# Recognizing a loop-rich surface of desulfoferrodoxin

A loop valine, flanked by an aspartate and a histidine, is the landmark of this site on desulfoferrodoxin from Clostridia. An 86-residue minibinder meets it with the face of a β-sheet. All structures and effects described here are predictions, with no measured binding data behind them.

Target sequence: MELKFYVCEHCGNMVEMVKSSGVPMMCCGQKMTEIIPGTVDAAREKHVPVYEVNGNAVLVRVGAVEHPMQDVHYIEWIALQTRQGVQRKALKPGEKPEASFALCEGDEVVAAYAYCNLHGLWKA

Starting binder sequence: GYEELAAELRRQGLEAKLVRDGPLRPPKGVHVRARDPRDPDAYVDFVVQLFADNRAEVRVVDQNAERYREEALRRVQRIADEVARR

Computed backbone of the complex, before any changes:
């Protein structure tokens, strides 16, 4: 099960589809565009998230080579999908391109997502 | 400004896109991809920012072609400087 994100090309609203009915999402009088992971041609080693699990803690870093965190070029947010749910943390320029998450008992990591303001969505 | 810069970069054969905090927000830079004419898979990406003193700053933001970087940087910097002086 993949998380699905959409953006409005007119106003920039970004949403996650929590439950799909099959009806297209509309914003500003037009269909929202689905943001597909890994479809922007850019350096994978800086964009594909990596994560490590230590007990109930998960550290997600973006990526194996550290991504810049500058005002014009940064990771906007990191999301962690687990068997039991989804967590997301916003980042600002100047922060490290990483986020820490906690797992509840019996939970497991399914995927990690990262969004770059220039180079789009990436998944591991 | 940034619209003129993007247009000139495109006229020179570069891929250019305005950088904004949202589609309705004013531009704050131009994202540029320079492809190596000898290797179409090789690229260097920049963001160009313009400042009030007719100065253009060019920053590398992604690449897969270290050998092309200096040539690409000089090309993009030259174009950016020219537009900044207008």
């Amino acid at each position: 099960m993949e998380l699905k994100f959409y953006v409005c090309e007119h106003c920039g609203n970004m949403v996650e589809m929590v439950k799909s009915s099959g009806v297209p999402m509309m914003c500003c009088g037009q269909k929202m565009t689905e943001i597909i992971p890994g479809t922007v041609d850019a350096a994978r080693e800086k964009h594909v998230p990596v994560y490590e699990v230590n007990g109930n803690a998960v550290l997600v870093r973006v990526g194996a080579v550290e991504h810049p965190m500058q005002d014009v070029h940064y990771i906007e947010w990191i999301a962690l999908q687990t068997r039991q749910g989804v967590q997301r943390k916003a980042l600002k320029p100047g922060e490290k391109p990483e986020a820490s998450f906690a797992l509840c008992e019996g939970d497991e990591v399914v995927a990690a997502y990262a969004y770059c303001n220039l180079h789009g969505l990436w998944k591991a | 400004g940034y619209e003129e810069l993007a247009a000139e970069l495109r006229r020179q054969g570069l891929e250019a896109k305005l950088v904004r905090d949202g589609p309705l927000r004013p531009p704050k830079g131009v994202h540029v991809r320079a492809r190596d004419p000898r290797d179409p898979d090789a690229y260097v990406d920049f963001v160009v920012q313009l400042f009030a003193d007719n100065r253009a700053e060019v920053r590398v933001v992604d690449q897969n072609a270290e050998r092309y970087r200096e040539e690409a940087l000089r090309r993009v910097q030259r174009i950016a400087d020219e537009v900044a002086r207008r």

That valine is the target's V72. The binder also reaches target loops around C11, D41 and L118. Each variant is built on the running best, initially the starting binder, and compared with it.

## K28→V and Y43→F

The binder's K28, on strand 2, forms a salt bridge with target D71, hydrogen-bonds to its backbone and touches V72. Y43, on strand 3, hydrogen-bonds to the backbone of target A43. Together, K28→V and Y43→F probably impair binding severely. The complex cannot be modelled reliably. Both changes remove polar groups used at the interface, but this variant alone cannot divide the blame.

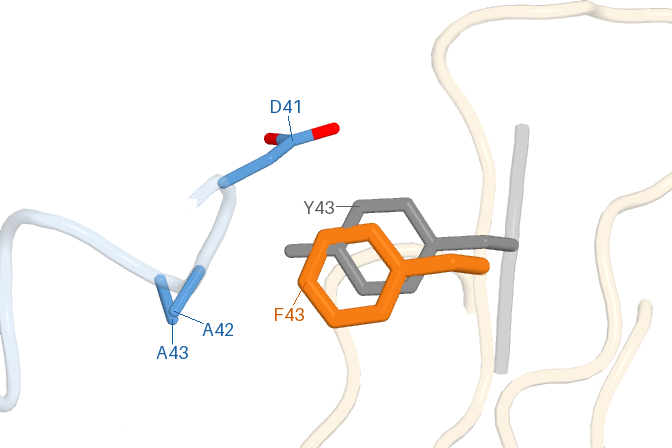
Y43→F near target D41, A42 and A43, with the old side chain gray, the new one orange and target residues blue. Only one of the repeated predictions is pictured each time, with dashes for its possible hydrogen bonds; the text follows the consensus of the predictions, so the two can differ.

## K28→V

Here the binder gives up its lysine at D71 and V72 but keeps Y43. With the running best as the baseline, K28→V lowers predicted affinity. Placement is again uncertain, plausibly because valine lacks lysine's charge and reach. The paired variant fares worse still, suggesting that Y43→F adds a cost in that setting.

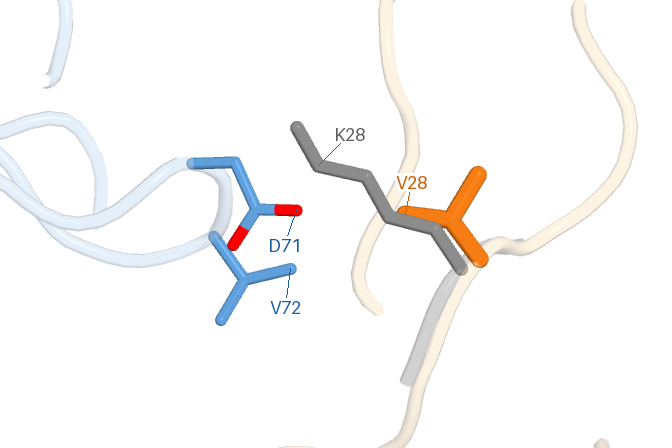
K28→V with target D71 and V72.

## V61→I and Q63→R

On binder strand 4, V61 rests against target H73, while Q63 has no lasting partner. The predicted verdict on V61→I with Q63→R is inconsequential, and neither is kept. I61 still meets H73, R63 finds no steady partner, and binder D62 loses touch with target H119. Isoleucine may simply do valine's job.

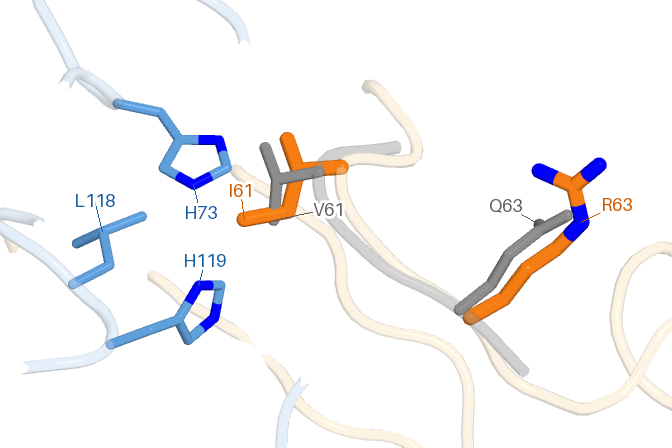
V61→I and Q63→R with target H73, L118 and H119.

## H31→F and R33→E

On binder strand 2, H31 touches target L118, and R33 holds target D41 through a salt bridge and a backbone hydrogen bond. H31→F with R33→E likely makes a poorer binder than the running best. No dependable arrangement emerges. Glutamate could repel D41, although the phenylalanine may also contribute.

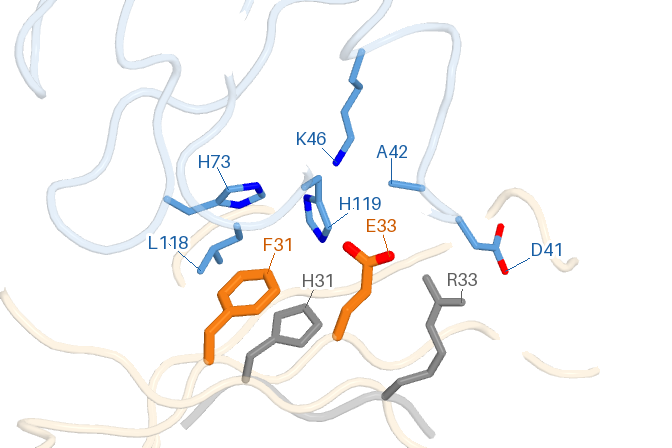
H31→F and R33→E with target D41, A42, K46, H73, L118 and H119.

## R59→S

Consider R59→S, which shortens a strand 4 side chain lying against target Q70. It tends to leave predicted binding alone and is not adopted. Serine makes no persistent contact, and binder P23 loses target E9. The Q70 contact appears dispensable at this stage.

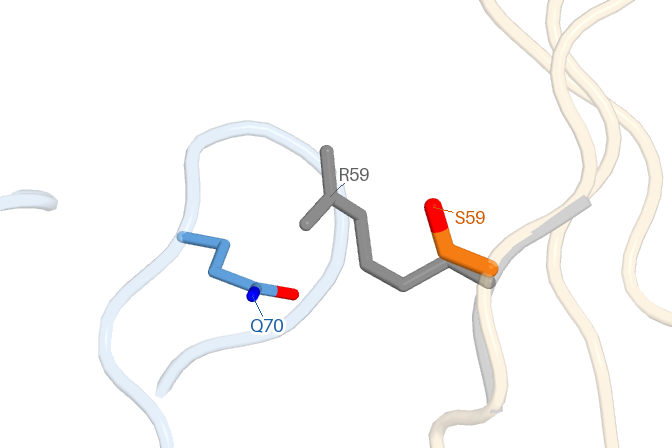
R59→S with target Q70.

## V47→Y

The binder's V47, on strand 3, nestles against target V72. When V47→Y is introduced, the complex is predicted to be far weaker. The binder has no reliable placement. A close fit between two valines probably leaves too little room for an aromatic ring.

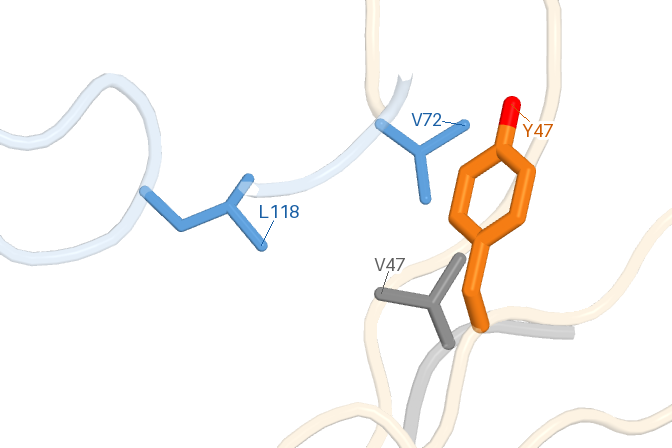
V47→Y with target V72 and L118.

## R59→Y

An aromatic side chain now replaces the binder's arginine beside target Q70. R59→Y probably makes no difference to binding, so arginine stays. Like serine, tyrosine fails to engage the target steadily, again suggesting that this contact contributes little here.

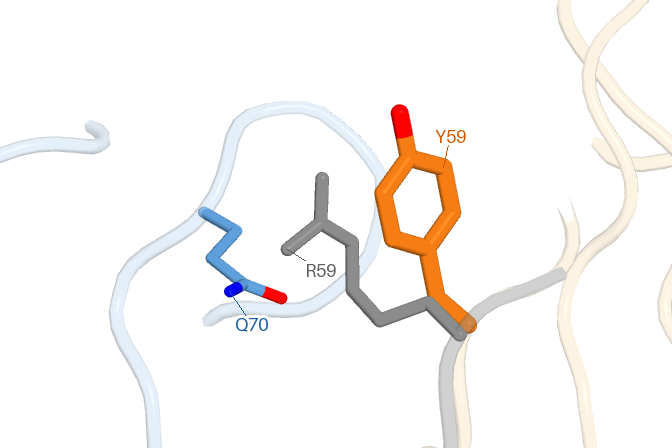
R59→Y with target Q70.

## V61→N

V61→N puts an amide in place of the binder's nonpolar contact with target H73. Against the running best, it lowers the expected affinity. The model cannot settle the binder's position. Since the isoleucine-containing variant is tolerated, this spot seems to prefer a hydrophobic, β-branched residue, a type that also suits a strand.

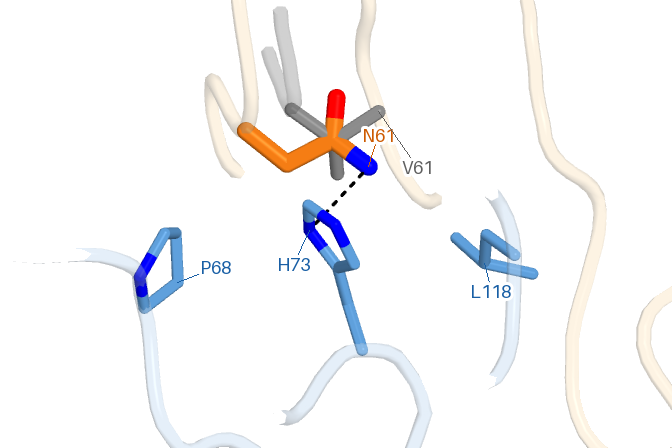
V61→N with target P68, H73 and L118.

## H31→N

H31→N exchanges the binder's ring beside target L118 for a smaller polar group. The computed verdict is beneficial, and this variant becomes the running best.

N31 still touches L118. Binder V19 gains contact with target V72, K28 lies closer against D71, and Y43 meets D41. In the binder's loop, P23 loses target E9 and L24 loses C11. The smaller side chain may let the sheet settle more snugly.

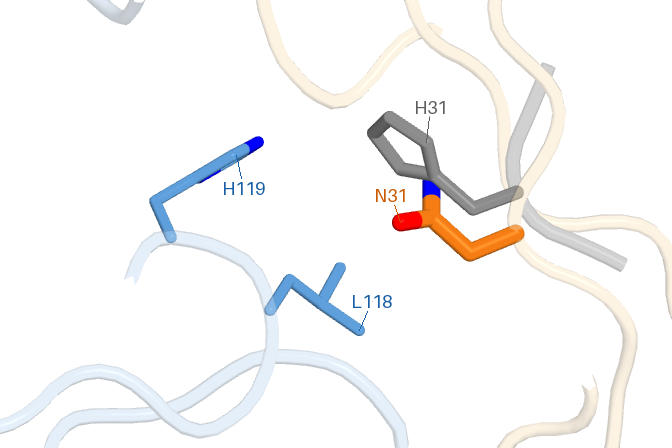
H31→N with target L118 and H119.

## V19→F and Y43→F

The binder's V19, on strand 1, now touches target V72 and L118, while Y43 lies against D41. V19→F with Y43→F likely yields a much poorer binder than the running best. The predicted docking is unreliable. Crowding at position 19 and loss of the tyrosine hydroxyl are both possible causes.

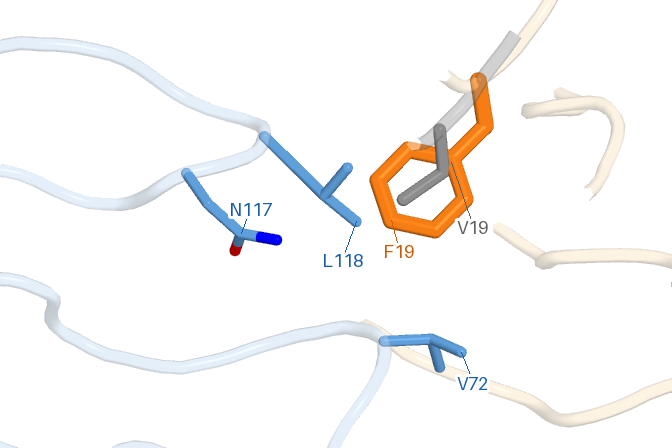
V19→F with target V72, N117 and L118.

## N31→T

Consider N31→T, another small polar residue for the binder's contact with target L118. It tends to worsen predicted binding sharply. T31 keeps that contact, but target H119 loses a hydrogen bond from binder D45 and a contact with D62. Small size is apparently insufficient; threonine's branch near the backbone may disturb the local fit.

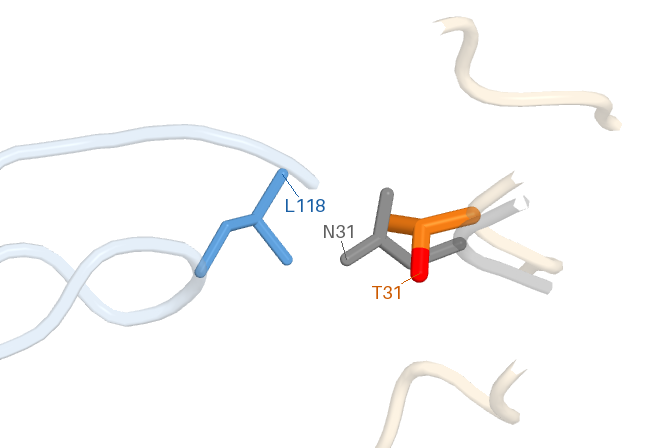
N31→T with target L118.

## Y43→R

The binder's Y43 lies against target D41 without offering it an opposite charge. When Y43→R is introduced, the modelled complex is tighter, and the change is carried forward with N31. Arginine preserves the contact and adds a salt bridge to D41. That pairing is the likely source of the gain.

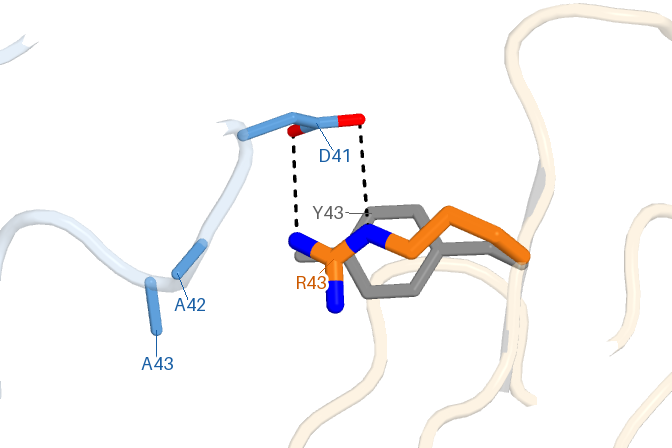
Y43→R with target D41, A42 and A43.

## N31→W

N31→W places a large ring system where the binder's asparagine meets target L118. It probably impairs binding. W31 still touches L118, and binder P23 gains target G12, so the contacts do not explain the decline. Taken with histidine and threonine, the result suggests that asparagine's particular shape and polarity matter.

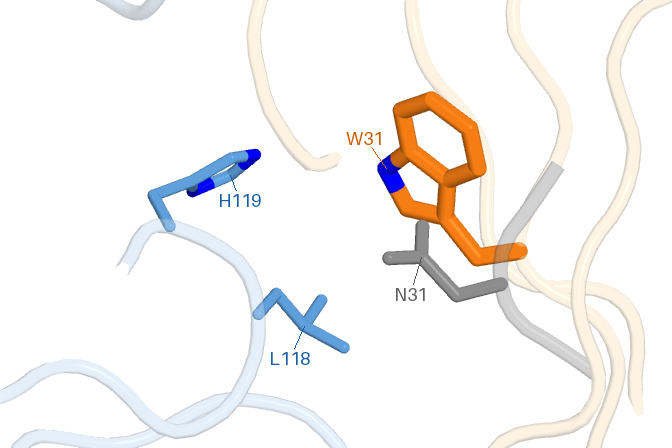
N31→W with target L118 and H119.

## R59→H

In the running best, binder R59 both touches target Q70 and hydrogen-bonds to it. From this baseline, R59→H lowers predicted affinity. Histidine makes no lasting contact, and binder D21 comes close to the like-charged target D71. The lost bond or that repulsion may be responsible. Serine and tyrosine are tolerated in the starting binder, where R59 lacks this bond, so the position's importance may depend on context.

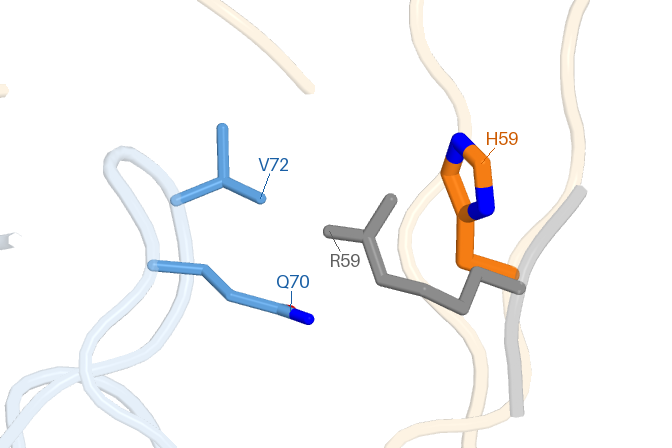
R59→H with target Q70 and V72.

## G22→N and G29→A

Neither binder glycine, G22 in a loop or G29 on strand 2, has a steady target partner. The predicted verdict on G22→N with G29→A is beneficial, and both join the running best.

A29 meets target V72, while N22 only grazes C11. Binder P23 gains target H10 and G12, and L24 regains C11. The contacts of binder V19 with V72 and K28 with D71 loosen, and D45 loses its hydrogen bond to H119. Alanine may fill a small gap while asparagine steadies the loop, but their contributions cannot be separated.

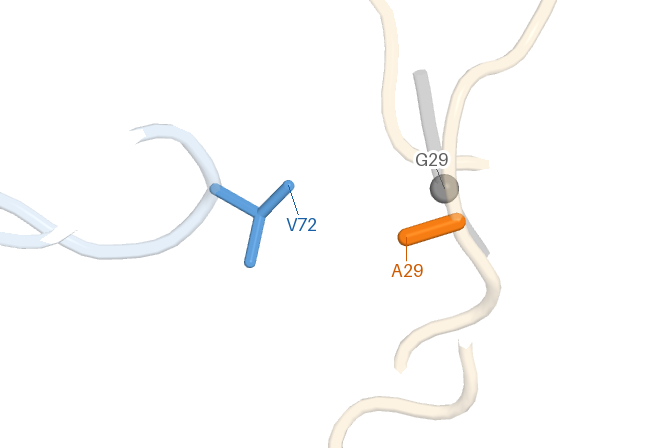
G29→A with target V72.

## L24→Q and R43→Y

The binder's loop residue L24 leans on target H10 and C11, and R43 forms its salt bridge with D41. L24→Q with R43→Y is likely a poorer binder than the running best. Q24 only skims its partners. Y43 touches D41 without the bridge, and binder R33 lies less closely against D41, although the D45 bond to target H119 returns. Restoring tyrosine undoes an earlier predicted gain, so glutamine's own effect remains uncertain.

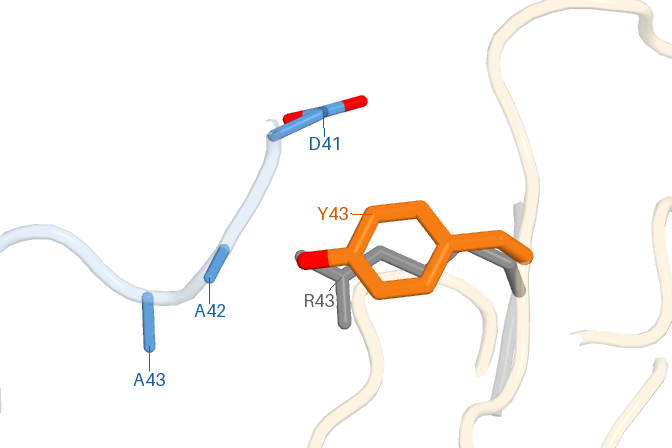
R43→Y with target D41, A42 and A43.

## L24→I

Consider L24→I, which keeps the size of the binder's side chain at target H10 and C11 but moves its branch. It tends to worsen predicted binding. I24 scarcely reaches either residue, and binder D45 regains its bond to target H119 without making up the loss. Since glutamine also loosens these contacts, leucine's shape and nonpolar tip appear to suit this patch.

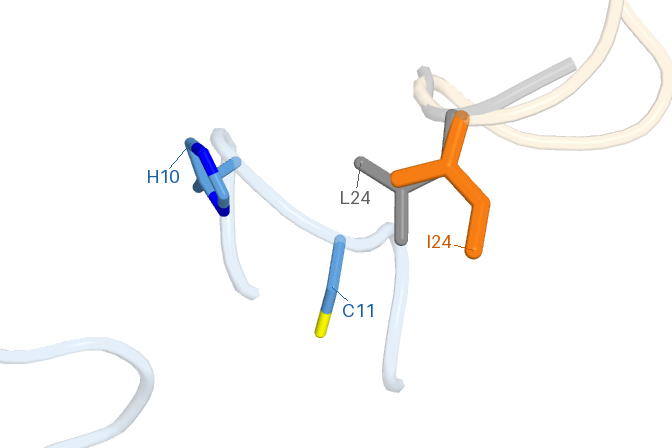
L24→I with target H10 and C11.

## What the target asks of a binder

The best design overall carries G22→N, G29→A, H31→N and Y43→R. It is predicted to bind far better than the starting binder, and its interface is modelled with confidence.

Final binder sequence: GYEELAAELRRQGLEAKLVRDNPLRPPKAVNVRARDPRDPDARVDFVVQLFADNRAEVRVVDQNAERYREEALRRVQRIADEVARR

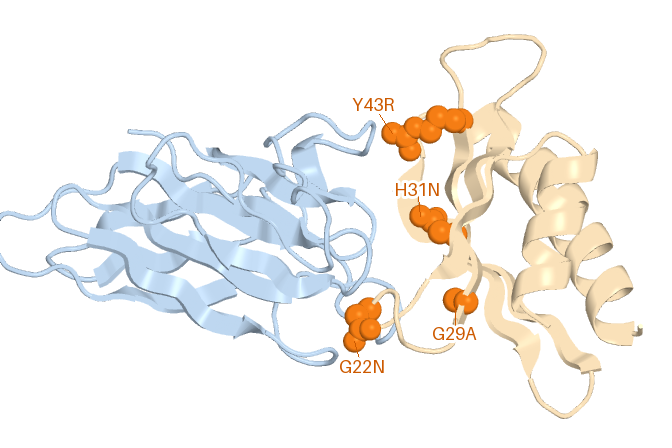
The whole final complex, with the target pale blue, the binder pale orange and side chains that differ from the start shown as orange spheres.

The predictions favor compact nonpolar side chains at the center: binder V47 and A29 against target V72, V19 against L118, and V61 against H73. Beside L118, asparagine is the preferred residue among those tried at binder position 31. In the binder's loop, leucine at 24 fits target H10 and C11, with P23 alongside and N22 favored as a pair with A29.

The target's aspartates call for long, positive side chains: binder K28 for D71, and R33 and R43 for D41. R59 is worth keeping when it hydrogen-bonds to target Q70. Binder Q49 at V72 and D62 at A42, A43 and H119 complete the interface, although neither is varied.

The predictions disfavor tyrosine at binder position 47, asparagine at 61, threonine or tryptophan at 31, isoleucine at 24 and valine at 28. Phenylalanine at 19, 31 or 43 and an acid at 33 are also suspect, though they appear only in paired changes.